The target is a SnoaL-like domain-containing protein from Cellvibrionales.

Target sequence: MNNSQATAIIDEYLEALVAGDLDRVLALYADDATVEDPVGSPPLQGREALSAFYQVAVDSVSAAHTLGPVRCAGNEFTVPFAIEASLGAKVAIEIIDHFVVNEAGKITAMRAFWSKENVRPL

Starting binder: QEEREEALKELEELIEEYKRKLKEKSDPSDAIYFLPFFGQKIIMRIIRLAYLSDNPGTSPEERRKVYNEIASKIYKELFEEFGELLEKR

Backbone model:
């Protein structure tokens, strides 16, 4: 994959999250994809788990934007971005996502790198 | 039936454990980071409970709407309780 393809994925991902459009987020994923968010937490797998996870995300996220360009290698890419979310308190979180993409252009694995040091109260 | 009741009890215990541990967090950033470690376990339990409660012929889309609604309600309650704790700190 190339930078244009990876950029198209993250732009749709962030746009769908902010729009509250669960189906658009899920459409980016392969049926049997995994999500580990943040890295170190119990990974979720499959359409049902991702749907429940991203339902909470679309309900909570109010703004998102990239913090820099994608980095592609093989069928994988990383991208730095920030979200603003209401998670009991309004916060900004700066995240680096890692995505693995299959030949059909669907995400098969996502790992989100962030910790409490990346959380800023708003 | 017995499995469903056990799964429900396990979910309730997990939610109460999360609420108790949330009260132990010293700052908002740590509490926000902590949420998904329990939240993802809660999601797994909600999905299991939905499968144990399904009728024959329930479509994947119908099942997904049910557990998404349950997950949203649980998270909304947890977020509200967390917000109240922050106001008291």
């Amino acid at each position: 994959m190339n930078n244009s393809q990876a950029t198209a994925i993250i732009d749709e991902y962030l746009e769908a999250l902010v729009a509250g459009d669960l189906d658009r987020v899920l459409a980016l994923y392969a049926d049997d994809a995994t999500v580990e968010d943040p890295v170190g937490s119990p990974p979720l797998q499959g359409r049902e788990a991702l749907s429940a996870f991203y339902q909470v995300a679309v309900d909570s996220v109010s703004a998102a934007h990239t913090l820099g360009p994608v980095r592609c290698a093989g069928n994988e890419f990383t991208v730095p971005f920030a979200i603003e979310a209401s998670l009991g308190a309004k916060v900004a979180i700066e995240i680096i996502d890692h995505f693995v993409v299959n030949e059909a252009g669907k995400i098969t694995a996502m790992r989100a790198f962030w910790s409490k040091e990346n959380v800023r109260p708003l | 039936q017995e499995e469903r009741e056990e799964a429900l009890k396990e979910l309730e215990e997990l939610i109460e454990e999360y609420k108790r541990k949330l009260k132990e967090k010293s700052d908002p950033s740590d509490a926000i980071y902590f949420l998904p470690f329990f939240g993802q376990k809660i999601i797994m339990r909600i999905i299991r409970l939905a499968y144990l409660s399904d009728n024959p012929g329930t479509s994947p889309e119908e099942r997904r709407k049910v557990y998404n609604e349950i997950a949203s309600k649980i998270y909304k309650e947890l977020f509200e309780e967390f917000g109240e704790l922050l106001e008291k700190r």

All structures and binding effects here are computed rather than measured, so they may be mistaken.

What happens when the binder's second helix receives S29→L/Q40→M? Predicted binding is reduced, and the starting design remains the current lead. S29 hydrogen-bonds to the backbone of the target's V119, while Q40 bonds to the target's D37 backbone and S41. Both replacements give up polar groups, but the variant cannot be placed reliably on the target, so neither mutation can be singled out.

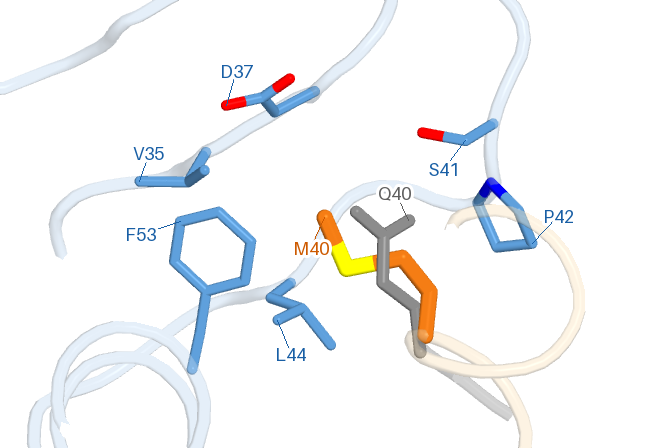
Q40→M near the target's D37, S41 and L44, with the old side chain in gray, the new one in orange and target residues in blue. The close-ups each come from a single predicted structure, whose polar contacts are dashed; the text follows the consensus of the predictions, so the two can differ.

How does I43→Q, in the same helix, fare? Predicted affinity falls sharply, and the mutation is dropped. I43 rests against a hydrophobic patch formed by the target's L44, A52 and F53, whereas the glutamine variant yields no dependable model of the complex. A polar amide is probably a poor substitute on a surface that offers it little to bond with.

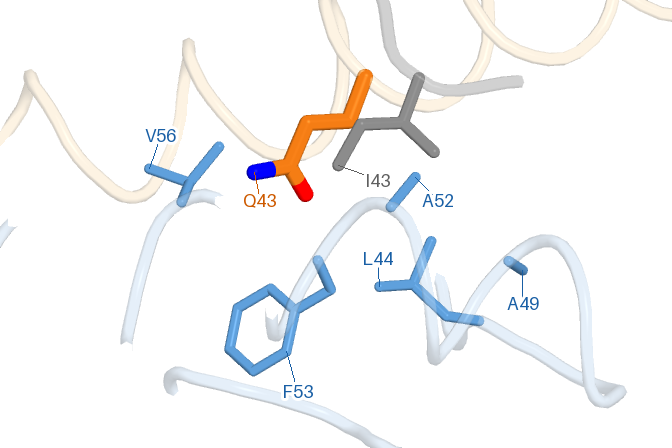
I43→Q beside the target's L44, A52 and F53.

What about I32→V, which removes one carbon from a helix 2 side chain? The modelled interaction gets stronger, and this variant becomes the current lead. Valine keeps isoleucine's contacts with the target's L87 and V119 and adds V91 and W114. Elsewhere, binder P28 reaches target P121, and binder R64 forms a salt bridge with target D23. The smaller side chain may let the helix settle more closely.

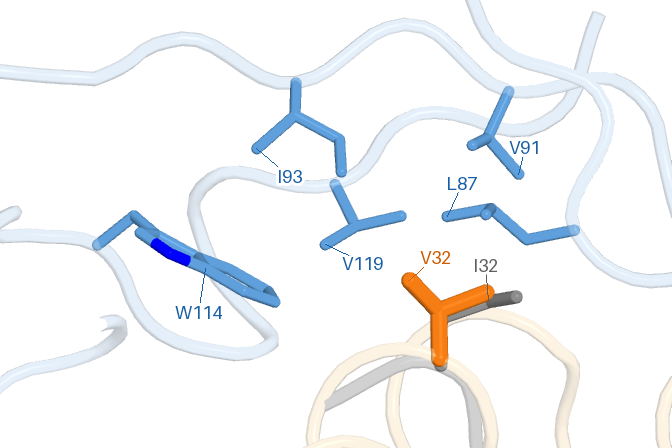
I32→V among the target's L87, V91, W114 and V119.

What does Y33→F/R64→H do, with one mutation in helix 2 and one in helix 3? The predicted effect is negative, so neither is kept. F33 touches the same target residues as tyrosine: P38, W114, S115 and K116. H64 gains a hydrogen bond to the target's S51 and contact with R47, but lacks the salt bridge to D23. Losing that charge pair could matter, although the missing tyrosine hydroxyl may contribute too.

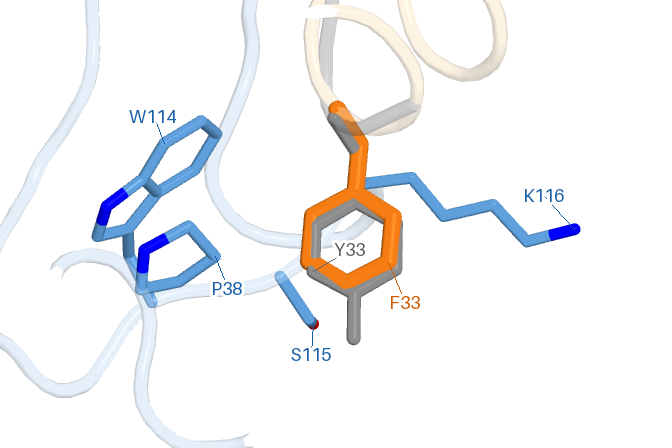
Y33→F with the target's P38, W114, S115 and K116.

Where does P28→S/K41→I, both in helix 2, leave the design? It is inferior by the score, and the current lead stands. Each original residue leans on a target proline, P28 on P121 and K41 on P42. Even lysine can pack this way, using the carbon stretch of its side chain. The variant's position on the target is too uncertain to show what replaces these contacts.

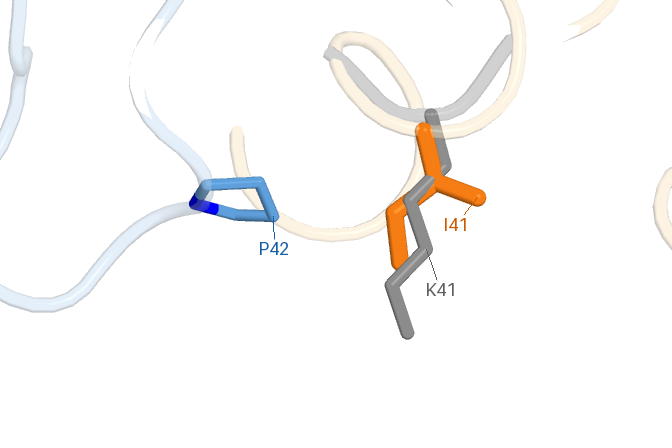
K41→I next to the target's P42.

And if P36→A in helix 2 is combined with F82→M in helix 3? Predicted affinity rises greatly, and both mutations carry forward. Curiously, each position touches less of the target: A36 keeps W114 but loses P38, and M82 keeps G88 but loses L87. Binder Q40 also shifts its backbone hydrogen bonding from the target's D37 to V35 and P42. Alanine generally suits a helix better than proline, and methionine is more pliable than phenylalanine, so the gain may lie in shape and fit. This pair alone cannot divide the credit.

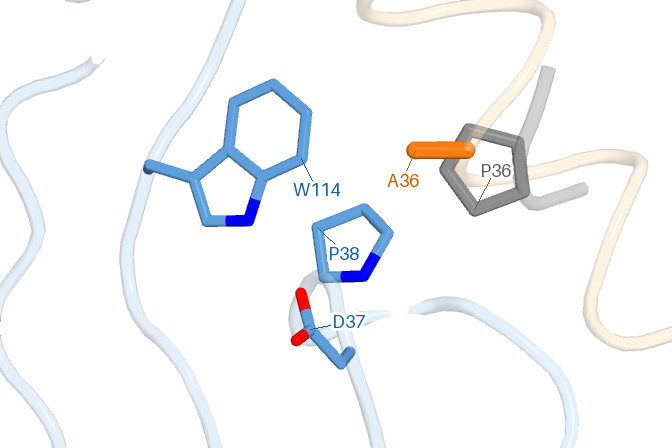
P36→A near the target's P38 and W114.

What follows from Q40→P, in the middle of helix 2? Predicted binding is improved, making this the current lead. Glutamine's hydrogen bonds to the target's V35, S41 and P42 all disappear. Proline instead packs against the target's P42 and L44, and binder M44 gains contact with L44 as well. A compact nonpolar ring seems to suit this loop, perhaps because burying a polar side chain costs more than its hydrogen bonds repay.

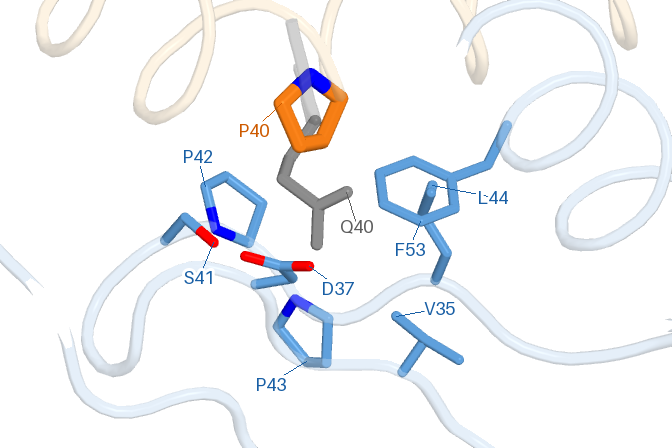
Q40→P against the target loop containing S41, P42 and L44.

How does helix 2 respond to A36→L/R45→Y? The modelled interaction gets weaker, and the pair is set aside. L36 touches only the target's W114, just as alanine does, and position 45 has no lasting target contact as either arginine or tyrosine. Meanwhile binder V32 loses target L87, and binder K41 loses target P42. Leucine's bulk may nudge the helix out of place, though an indirect effect of Y45 is possible.

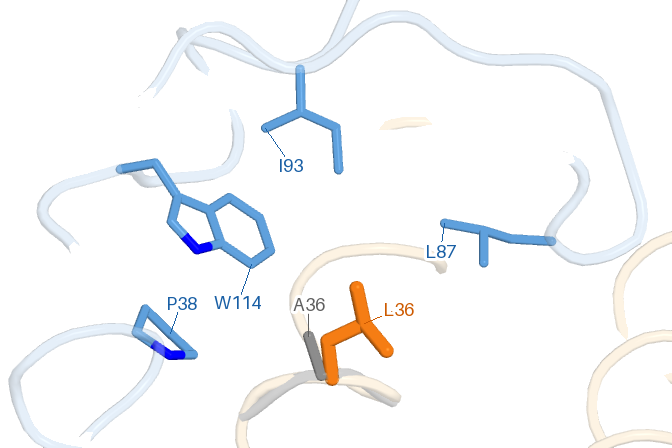
A36→L with the target's P38, L87, I93 and W114.

What is the effect of S72→V in helix 3? Predicted binding is essentially unchanged, and the current lead keeps serine. Its hydroxyl hydrogen-bonds to the target's D59, while valine only grazes Q55, V56 and D59. That bond therefore appears dispensable, as can happen when water readily takes the place of a partner.

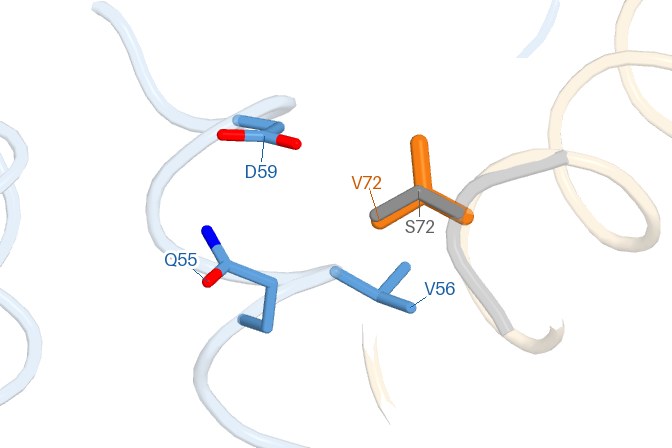
S72→V near the target's Q55, V56 and D59.

What comes of changing two helix 2 neighbours, I43→T/M44→W? The predicted effect is strongly negative, and both are discarded. In the current lead, I43 covers the target's L44, A49, A52 and F53, and M44 lies against the target's P42 and L44. No trustworthy arrangement emerges for the variant. Threonine, like glutamine earlier, brings polarity to a hydrophobic patch, but the large tryptophan could be just as disruptive.

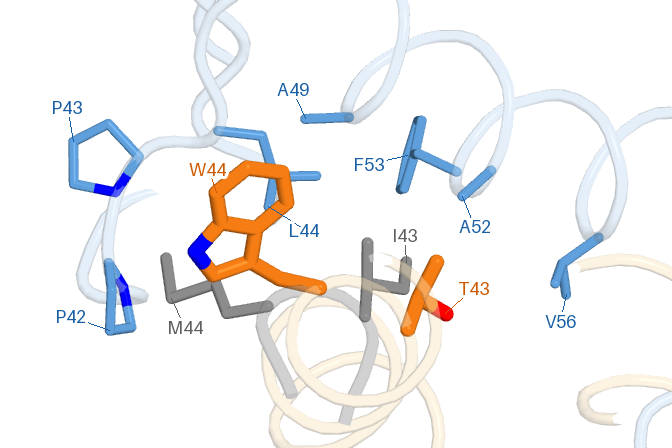
I43→T/M44→W by the target's P42, L44, A52 and F53.

How does V32→F, an aromatic ring in helix 2, compare? It is far inferior by the score, so valine stays. Phenylalanine reaches the target's V91, I93 and W114 but gives up L87 and V119, the two contacts that valine and isoleucine share. With valine ahead of both larger residues, this site seems to favor a small hydrophobic side chain.

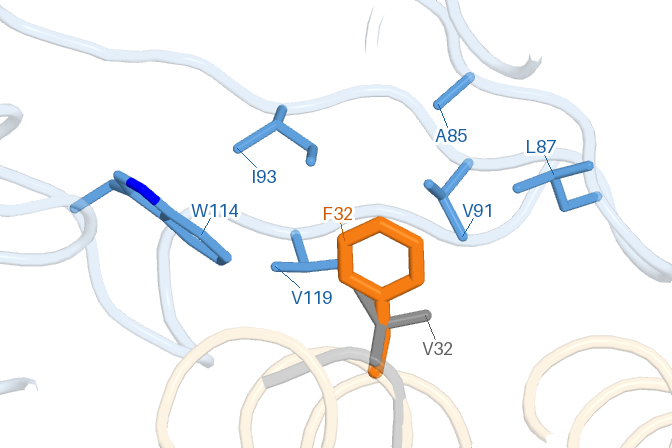
V32→F amid the target's L87, V91, I93, W114 and V119.

What if M82→F restores the original residue in helix 3? Predicted affinity falls, and methionine is retained. Both side chains lie against the target's G88, so the contacts offer little explanation; a flexible chain may simply follow this loop better than a rigid ring. The reversal does isolate position 82, suggesting that methionine contributed to the earlier gain from P36→A/F82→M.

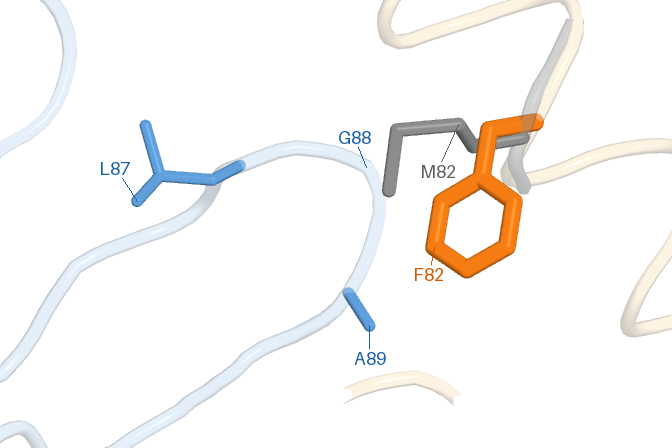
M82→F beside the target's L87, G88 and A89.

What do two glutamines, Y33→Q/G83→Q, bring? Predicted binding is greatly reduced, leaving the current lead in place. In helix 2, Q33 still meets the target's S115 and K116 and adds a hydrogen bond to the K116 backbone, but it loses tyrosine's packing on P38 and W114. In helix 3, position 83 only skims the target's G88 before and after. The missing aromatic ring is the likelier cause, since rings pack well against proline and tryptophan.

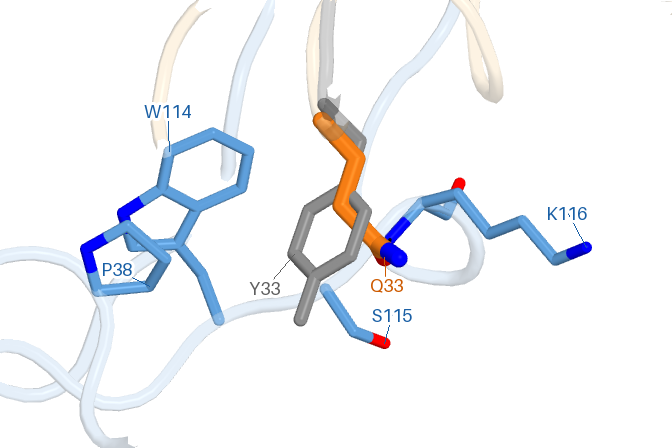
Y33→Q facing the target's P38, W114, S115 and K116.

And when G83→Q is paired with Y75→F, also in helix 3? The predicted effect is positive, and both mutations enter the current lead. F75 rests on the target's V56 as tyrosine did, and binder F79 now joins it there, while Q83 still hardly meets the target. Removing a hydroxyl may suit this nonpolar spot, and replacing glycine may steady the helix; their shares are unknown. Since Q83 is tolerated here, suspicion for the previous result falls further on Y33→Q.

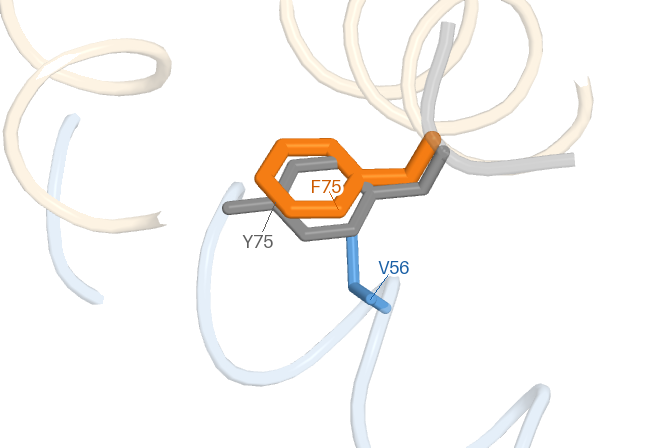
Y75→F next to the target's V56.

How do the two helices take F37→Y/F75→L? The modelled interaction gets much weaker, and neither mutation is adopted. Y37 keeps phenylalanine's contacts with the target's P38, G40 and S41 and even adds a hydrogen bond to the G40 backbone. L75 still touches the target's V56, though binder K41 loses target P42. These modest changes do not account for so large a drop, but they show that an added hydrogen bond is no guarantee of a gain.

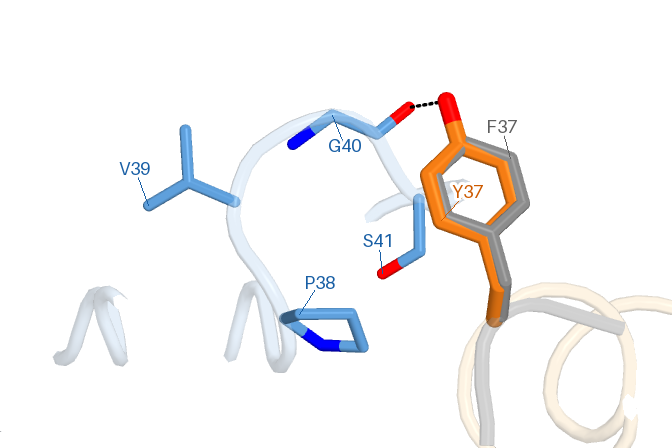
F37→Y along the target's P38, V39, G40 and S41.

What results from S72→I/E87→K in helix 3? Predicted affinity drops steeply, so the current lead holds. I72 trades serine's hydrogen bond with the target's D59 for packing on Q55, and binder N68 loses its packing on target S51. Binder position 87 has no persistent target contact with either charge. Valine gave up the same hydrogen bond without penalty, so isoleucine's extra bulk or the charge reversal is a more plausible cause.

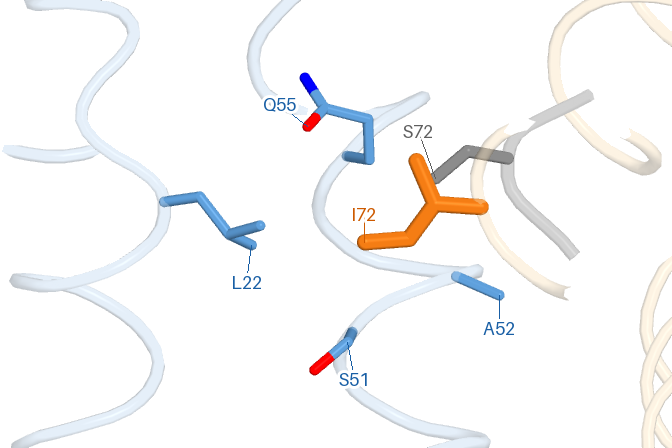
S72→I near the target's S51, A52 and Q55, with the old binder overlaid on the new pose.

What does E87→K do by itself? Predicted binding stays about level, and the mutation is not carried forward. Neither glutamate nor lysine engages the target steadily from this part of helix 3. That points to S72→I as the main problem in the previous variant, although the two mutations could behave differently together.

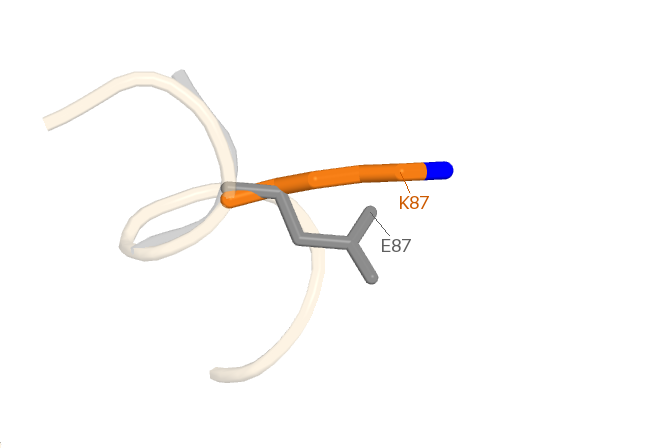
E87→K, with no target residue near enough to be drawn.

How about S29→A in helix 2? The predicted effect is neutral, and serine remains. Alanine keeps the packing on the target's V119 but cannot make the hydrogen bond to its backbone. As at position 72, the serine hydroxyl looks optional. Its loss alone is thus unlikely to explain the earlier result with S29→L/Q40→M.

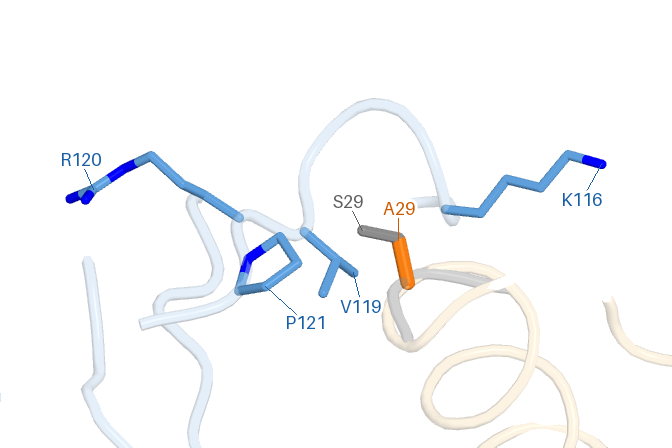
S29→A beside the target's K116, V119 and P121.

What happens with A71→S/F75→L in helix 3? Predicted binding is much reduced, and the current lead is unchanged. A71 brushes the target's A52 and V56, whereas serine brushes only A52; leucine keeps the contact with V56. Both variants containing F75→L fare far worse, which suggests that leucine cannot fill the ring's place. It is never tested alone, however, and a polar S71 may also be unwelcome here.

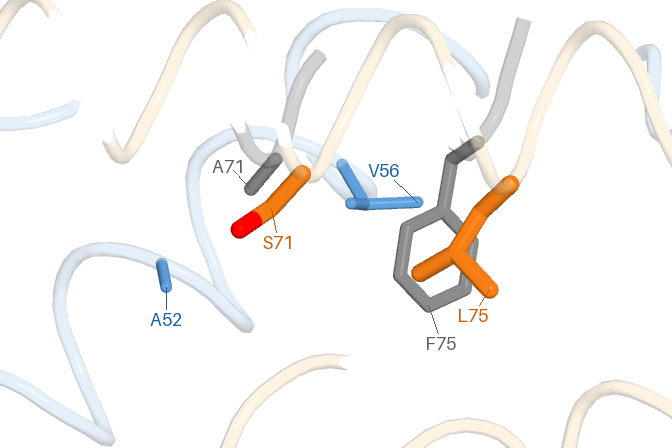
A71→S/F75→L by the target's A52 and V56.

The best design overall carries I32→V/P36→A/Q40→P/Y75→F/F82→M/G83→Q. It is far superior to the start by the score, and its interface is modelled with confidence.

Final binder: QEEREEALKELEELIEEYKRKLKEKSDPSDAVYFLAFFGPKIIMRIIRLAYLSDNPGTSPEERRKVYNEIASKIFKELFEEMQELLEKR

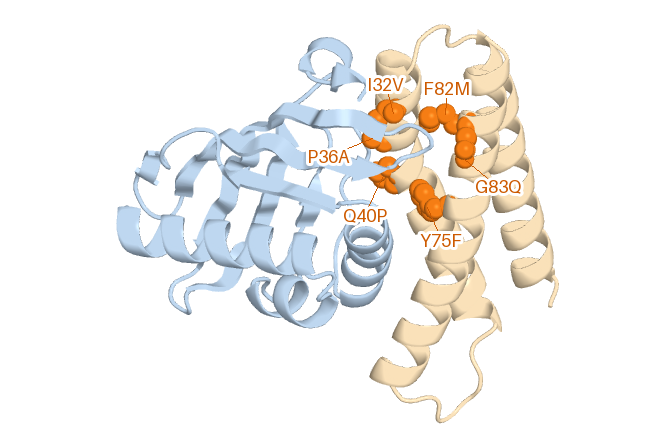
The whole final complex, with the target in pale blue, the binder in pale orange and side chains that differ from the start as orange spheres.

The predictions favor a largely nonpolar binding face with carefully sized side chains. In helix 2, they favor a small valine at 32 against the target's L87, V91 and V119, an aromatic ring at 33 against P38 and W114, proline at 40 against P42 and L44, and hydrophobic isoleucine at 43 against L44, A52 and F53. Alanine at 36 and phenylalanine at 37 also belong to the preferred face, though that evidence comes from paired mutations.

In helix 3, the predictions favor flexible methionine at 82 against the target's G88 and, less certainly, phenylalanine at 75 against V56. Salt bridges from binder D30 to target K116 and from binder R63 to target E48 accompany this packing but are untested, while the serine hydrogen bonds at 29 and 72 appear expendable. The computed results argue against polar residues at 43, a large ring at 32 and removing the ring at 33, and more tentatively against extra bulk at 36 or 72 and leucine at 75. On this target, a close fit appears to matter more than an added hydrogen bond.